# Fitting a helical minibinder to a DUF1858 protein

How does a binder cover exposed hydrophobic side chains while accommodating the polar and charged groups beside them? This site on a DUF1858 domain-containing protein from Peptostreptococcus mixes methionine, isoleucine and leucine with glutamine, serine, lysine and aspartate. Shielding the first group from water is generally favorable, whereas burying the second has a cost unless suitable partners are supplied.

Target sequence: MSNLKSEEVFLESRSGIRLDTPVRELFEKFSYLKEYLVMVNPKFNQLKSMASIGGLDKMTVSDLADLGNMPAESIIYMMESRISED

Starting 71-residue minibinder: SELRQVVRIFLRIARRMEDPEELRRFKRFLRSFVRQNGENNGLDDEEVEELIEEATERIEELLERLEEEQQ

Predicted complex (target, then binder):
């Protein structure tokens, strides 16, 4: 029915998270997400190191998904689930 | 390997960096990252050094381009 590749760029989550959302902005708005991601998936352990050297300024949600080896839709839903519990 | 894929992701992020000092810190980070994670990903010492050299060359190219753009 729909072209999923094209529509993934336009998907917005309940909190407005997009594939191109800068991770620095995301973690500033929802300060608990960095620790949460590290807790649930060891592949995100590098986020702490990257934050200390300013690497999150140019990282996007799409990069997060790739780093965690998971579909972008899955990481967005995971983050939205955590946000809804706050 | 997963390590090579992660390095490619990190290099993609580095291409977006606009500050040479940020890139130099990122280069140092990336070199350390490959050394720490090479053994866990089944790379021998030679493969680790080759990956480090490759990543370093990519960062150095970015630094050259960036410094030309900012003069």
């Amino acid at each position: 029915m729909s072209n999923l590749k094209s529509e993934e760029v336009f998907l917005e989550s309940r909190s407005g998270i997009r594939l191109d959302t800068p991770v620095r902005e995301l973690f500033e708005k929802f300060s608990y997400l960095k620790e949460y991601l590290v807790m649930v998936n060891p592949k995100f352990n590098q986020l702490k190191s990257m934050a200390s050297i300013g690497g999150l300024d140019k990282m996007t949600v799409s990069d997060l998904a790739d780093l965690g080896n998971m579909p972008a839709e899955s990481i967005i839903y995971m983050m939205e689930s955590r946000i809804s519990e706050d | 390997s997963e390590l090579r894929q992660v390095v490619r992701i990190f290099l993609r992020i580095a291409r977006r960096m606009e500050d040479p000092e940020e890139l130099r810190r990122f280069k140092r980070f990336l070199r350390s990252f490959v050394r720490q994670n090479g053994e866990n990903n089944g790379l021998d010492d030679e493969e680790v050094e080759e990956l480090i050299e490759e990543a370093t060359e990519r960062i150095e190219e970015l630094l050259e381009r960036l410094e030309e753009e900012q003069q």

None of these binders has been made or tested, and every structure and binding effect is a prediction.

The binder meets the target with its first two helices. Each candidate carries one or more replacements in the binder and is compared with the parent sequence, the best design up to that point.

## Glu18→Tyr, Glu22→Thr and Phe29→Tyr

What happens with Glu18→Tyr in the loop, together with Glu22→Thr and Phe29→Tyr in helix 2?

Prediction: Computed affinity is about the same, and the parent sequence stays.

Tyr29 keeps the phenylalanine's packing against target Ser49, Met50 and Ile53 and adds a hydrogen bond to that serine. Thr22 removes a negative charge near target Asp57. However, Tyr18 finds no lasting partner, and binder Ile13 loses target Met50. These effects may cancel, or each may be small.

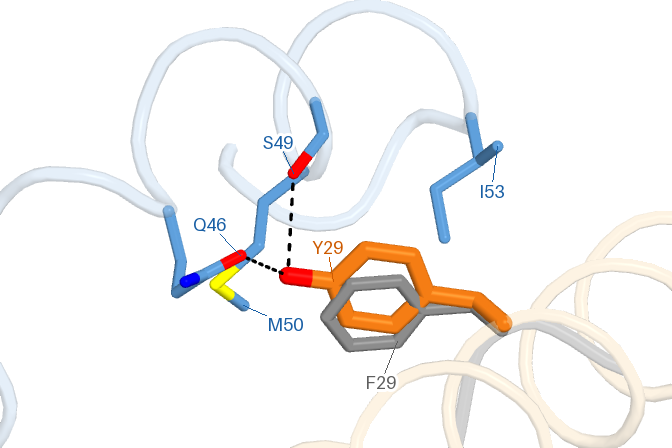
Phe29→Tyr, with the old side chain in gray, the new one in orange, and target Gln46, Ser49, Met50 and Ile53 in blue. Here and below, any dashes link polar atoms that lie close in one sampled model; the discussion ignores those that don't recur across predictions.

## Arg25→Trp

What does Arg25→Trp, a large aromatic replacement in helix 2, do?

Prediction: This candidate is a poorer predicted binder and is dropped.

Arg25 has no stable target contact here, while tryptophan rests against target Ile53. Elsewhere, binder Ile13 loses target Met50, and binder Glu22 no longer lies near target Asp57. These mixed changes do not clearly explain the decline.

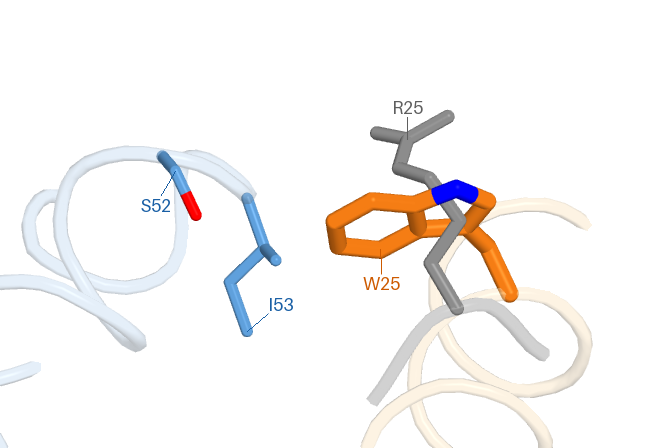
Arg25→Trp beside target Ser52 and Ile53.

## Phe10→Leu, Glu22→His and Phe33→Ser

How does the binder respond to Phe10→Leu in helix 1, with Glu22→His and Phe33→Ser in helix 2?

Prediction: The calculation disfavors the combination, so it is set aside.

Phe10 spans target Gln46 and Met50, but leucine reaches only the methionine. Ser33 just grazes target Gln46, where phenylalanine packs, and His22 only brushes target Ile53 and Asp57. Reduced aromatic coverage is a plausible cause, though no replacement is isolated.

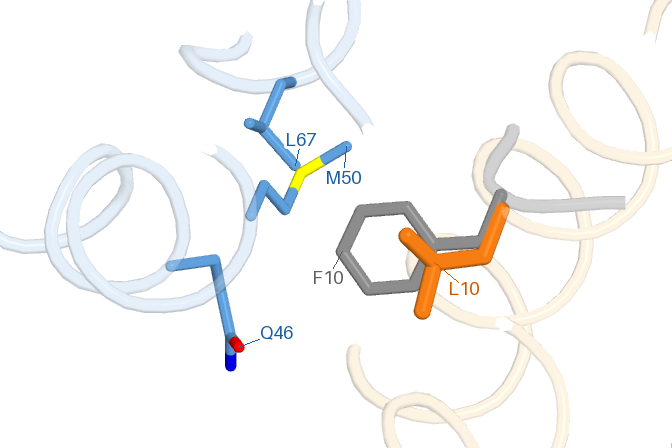
Phe10→Leu with target Gln46, Met50 and Leu67.

## Ile9→Tyr, Arg12→Asn and Arg16→Trp

What follows when helix 1 receives Ile9→Tyr, Arg12→Asn and Arg16→Trp?

Prediction: Predicted affinity is far lower, and the parent sequence stands.

In the parent sequence, Ile9 lies against target Asp66 and Leu67, Arg12 forms salt bridges with target Asp63 and Asp66, and Arg16 engages target Asp63 and Lys58. The candidate cannot be placed reliably, so its contacts are unknown. Removing both positive charges opposite the aspartates probably contributes.

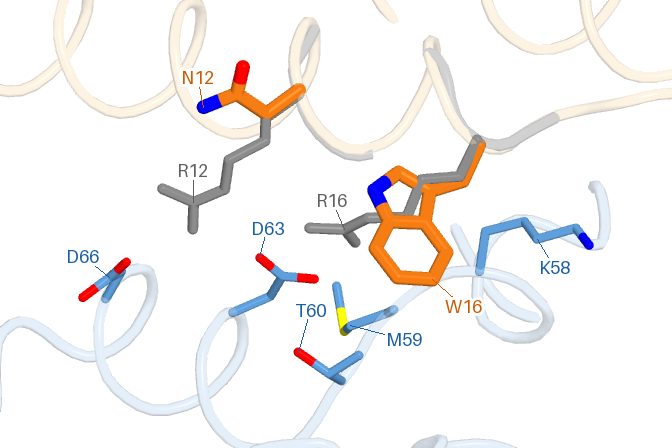
Arg16→Trp and Arg12→Asn, overlaid on the parent sequence's pose, with target Lys58, Met59, Thr60, Asp63 and Asp66.

## Ile9→Val

Does removing one carbon from helix 1, through Ile9→Val, matter?

Prediction: The replacement is predicted to improve binding, and Val9 enters the parent sequence.

Packing shifts from target Asp66 and Leu67 to target Asp63 and Asp66, while binder Ile13 loses target Met50. The shorter branched side chain may let the helix settle more comfortably, but the contacts alone do not establish why.

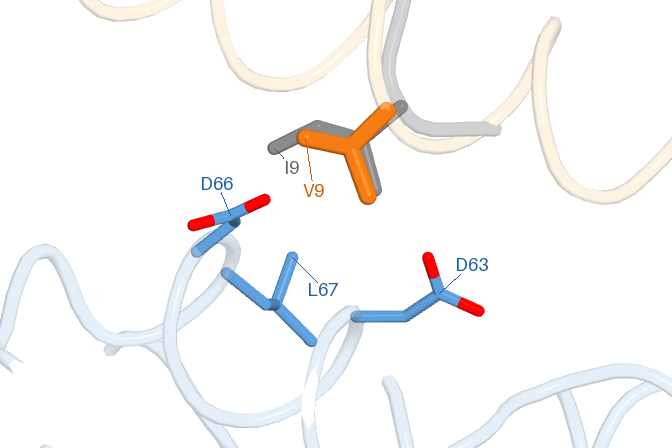
Ile9→Val near target Asp63, Asp66 and Leu67.

## Met17→Phe

What is the effect of Met17→Phe in the loop after helix 1?

Prediction: Modelled binding is essentially unchanged, so methionine stays.

Methionine skims target Gly55 and Lys58, whereas the ring packs against that lysine. Binder Ile13 regains target Met50, but binder Val9 and Phe10 lose target Asp63 and Leu67, respectively. Packing seems to be redistributed without a net gain.

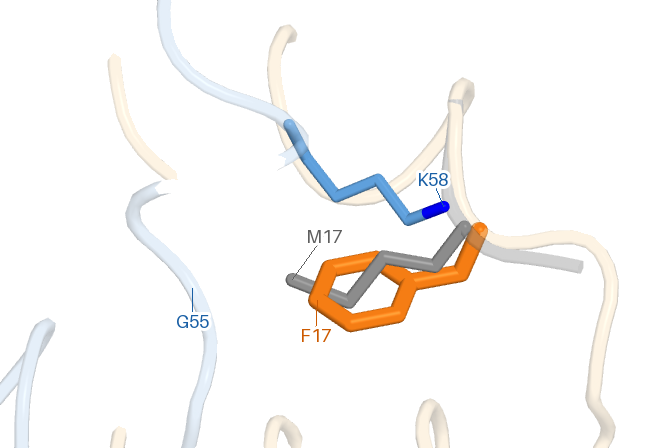
Met17→Phe beside target Gly55 and Lys58.

## Arg25→Phe

How does Arg25→Phe fare, with a smaller ring than tryptophan in helix 2?

Prediction: It is strongly disfavored by the calculation and is not kept.

A glancing contact with target Ile53 becomes full packing. Helix 1 gains contacts with target Lys43 and Met50, but binder Val9 and Ile13 both lose target Asp63, and binder Phe10 loses target Leu67. Both aromatics tried here reach the same isoleucine and fare worse, suggesting that a ring disturbs the fit elsewhere.

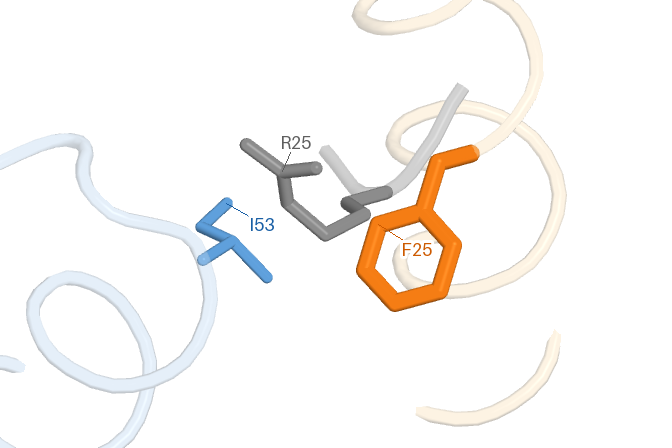
Arg25→Phe next to target Ile53.

## Arg16→Phe

What if Arg16→Phe is made alone, at the end of helix 1?

Prediction: The result is a far poorer predicted binder, and arginine is retained.

Arg16 does three jobs: it packs against target Lys58, hydrogen bonds to that residue's backbone, and forms a salt bridge with target Asp63. Phenylalanine could offer only packing. The candidate has no dependable modelled position, so the loss of polar interactions is an inferred explanation.

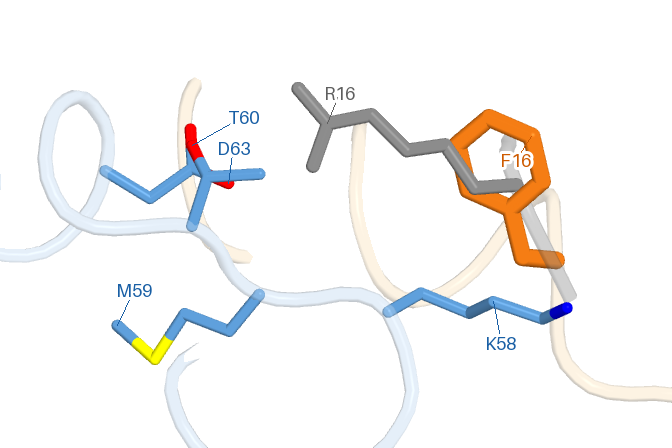
Arg16→Phe with target Lys58, Met59, Thr60 and Asp63.

## Met17→Phe, Phe29→Gly and Phe33→His

What comes of combining Met17→Phe in the loop with Phe29→Gly and Phe33→His in helix 2?

Prediction: Predicted affinity is higher, and all three replacements join the parent sequence.

Phe17 again leans on target Lys58. Gly29 gives up the ring's packing against target Ser49, Met50 and Ile53, while His33 adds hydrogen bonds to target Gln46 and Ser49. Binder Phe10 trades target Gln46 and Leu67 for Ile53, and binder Ile13 recovers target Met50.

Since Met17→Phe alone makes little difference, the gain appears to need at least one helix 2 change. Removing the ring at position 29 may give neighboring side chains room to approach.

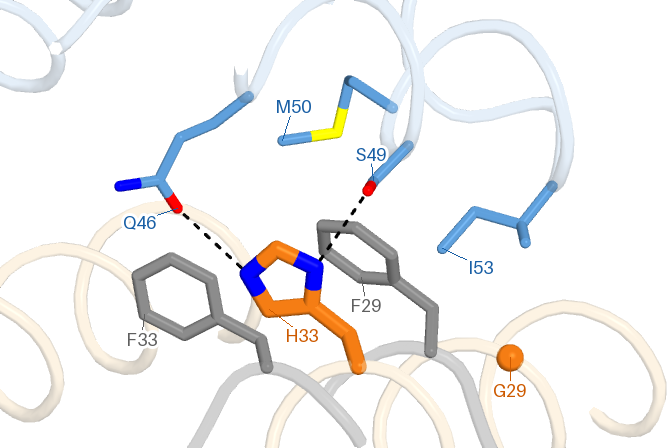
Phe29→Gly and Phe33→His with target Gln46, Ser49, Met50 and Ile53.

## Gln5→His, Val9→Asn and Arg16→Tyr

Where do Gln5→His, Val9→Asn and Arg16→Tyr, all in helix 1, take the design?

Prediction: Together they are predicted to impair binding greatly, and none is carried forward.

His5 loses the hydrogen bond to target Asn69. Asn9 exchanges packing against target Asp66 for a hydrogen bond to target Gln46, which binder His33 releases. Tyr16 hydrogen bonds to target Asp63 but lacks the bond to the target Lys58 backbone, and the salt bridges from binder positions 12 and 16 to that aspartate disappear. A neutral hydroxyl may be a poor substitute for a charge, although all three replacements could contribute.

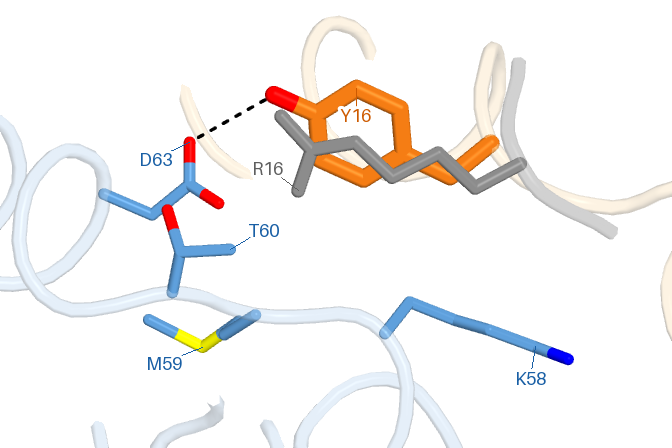
Arg16→Tyr near target Lys58, Met59, Thr60 and Asp63.

## Val6→Thr

What does Val6→Thr do by exchanging a methyl group for a hydroxyl in helix 1?

Prediction: The calculation favors this candidate, which becomes the parent sequence.

Valine packs against target Gln46 and Leu67. Threonine, similar in shape, instead hydrogen bonds to the glutamine. Giving this polar residue another partner plausibly outweighs the lost packing and the lost bond between binder His33 and target Ser49.

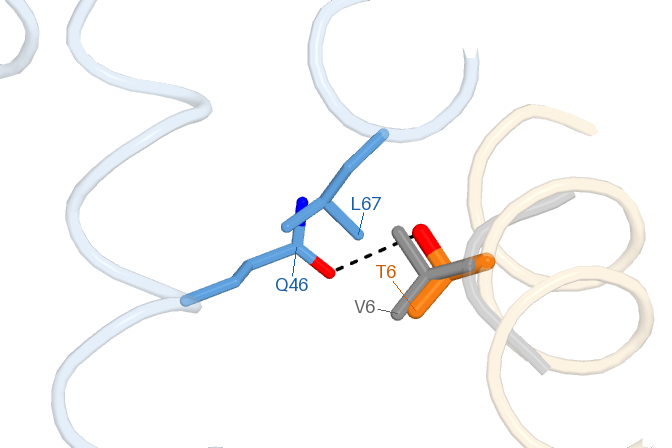
Val6→Thr beside target Gln46 and Leu67.

## Ala55→Ser

Does Ala55→Ser in helix 3 make a difference?

Prediction: Computed affinity hardly moves, and alanine remains.

Neither side chain makes sustained contact with the target, which is consistent with a small change away from the interface having little effect.

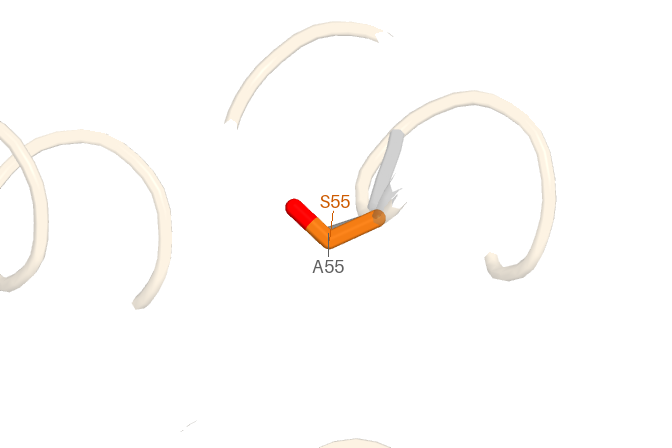
Ala55→Ser, with no target residue close enough to draw.

## Ile13→Asp

How does the interface respond to a carboxylate in helix 1, through Ile13→Asp?

Prediction: Predicted affinity is much lower, so isoleucine stays.

Ile13 nestles among target Met50, Gly55, Lys58 and Met59. Aspartate keeps only the lysine contact and brings a negative charge close to target Asp63. Lost hydrophobic packing, repulsion and the cost of taking a charge out of water probably act together.

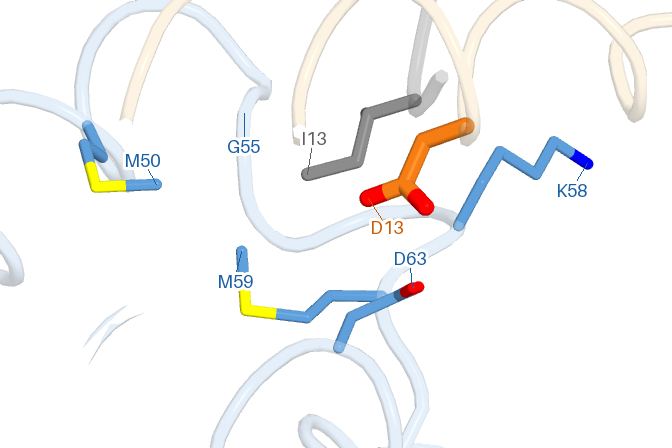
Ile13→Asp among target Met50, Gly55, Lys58, Met59 and Asp63.

## Arg25→Asn

What about Arg25→Asn, a short polar replacement in helix 2?

Prediction: The calculation shows no clear preference, and the parent sequence is unchanged.

By now Arg25 hydrogen bonds to the backbone of target Ser52 and packs against target Ile53. Asparagine only brushes both, so those contacts seem dispensable. The earlier declines here therefore more likely reflect adding a ring than removing arginine, though the parent sequences differ.

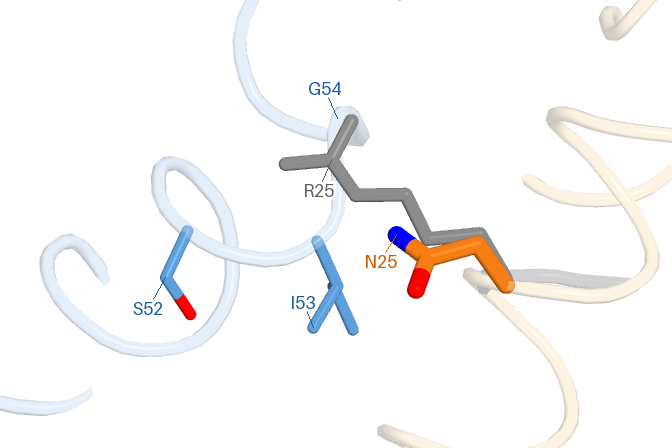
Arg25→Asn with target Ser52, Ile53 and Gly54.

## His33→Phe

What happens when His33→Phe restores the starting residue in helix 2?

Prediction: The reversal is predicted to impair binding, and histidine is kept.

His33 both packs against and hydrogen bonds to target Gln46. Phenylalanine cannot make that bond and sits against target Ser49 instead. This single replacement supports a role for the polar ring, at least alongside binder Thr6 and Gly29.

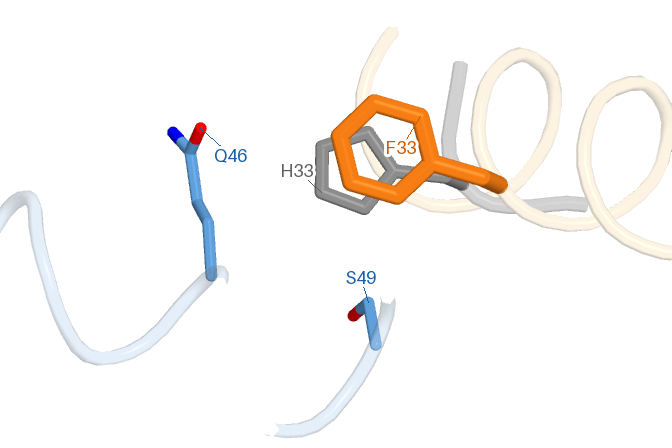
His33→Phe near target Gln46 and Ser49.

## Arg16→Val

How does Arg16→Val fare, with a compact hydrophobic side chain ending helix 1?

Prediction: It is heavily disfavored by the calculation and is discarded.

Valine still packs against target Lys58, but loses the backbone hydrogen bond and the salt bridge to target Asp63. Binder Arg25 also loses its packing against target Ile53. Since both valine and phenylalanine fare badly here, arginine's charge and hydrogen bonding appear to matter more than size alone.

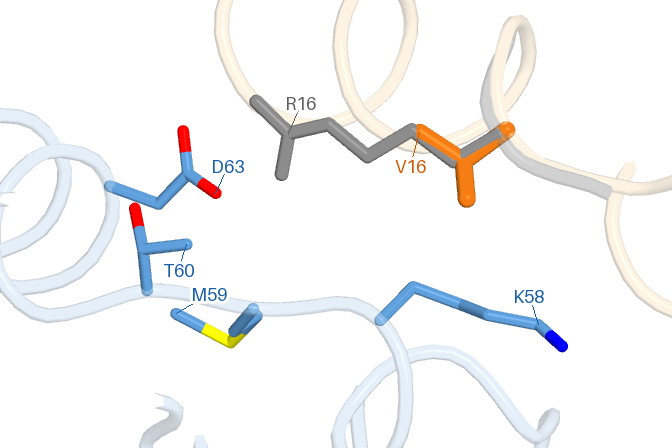
Arg16→Val with target Lys58, Met59, Thr60 and Asp63.

## The resulting design and the target's preferences

The best design carries Val6→Thr, Ile9→Val, Met17→Phe, Phe29→Gly and Phe33→His. It is a far better predicted binder than the starting design, and its interface is modelled with confidence.

Final sequence: SELRQTVRVFLRIARRFEDPEELRRFKRGLRSHVRQNGENNGLDDEEVEELIEEATERIEELLERLEEEQQ

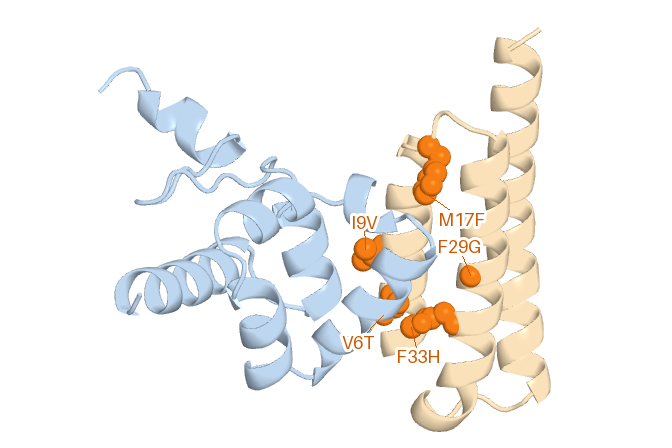
The whole final complex, with the target in pale blue, the binder in pale orange, and side chains that differ from the start as orange spheres.

What, then, does this target want? The predictions favor positive charge opposite its aspartates. The clearest case is binder Arg16, which reaches target Asp63 and the Lys58 backbone. Binder Arg12 bridges target Asp63 and Asp66, although its contribution is never isolated.

Around target Met50 and Ile53, the favored design is hydrophobic, using binder Phe10, Ile13 and Phe26, of which only Ile13 is probed alone. At target Gln46, the predictions favor hydrogen-bonding partners, binder Thr6 and His33. Valine is preferred to isoleucine at binder position 9, while Phe17 and Gly29 are accommodated without a demonstrated benefit of their own.

The predictions argue against uncharged replacements for binder Arg16, a negative charge at position 13, and aromatic rings at position 25, even when those rings add a contact.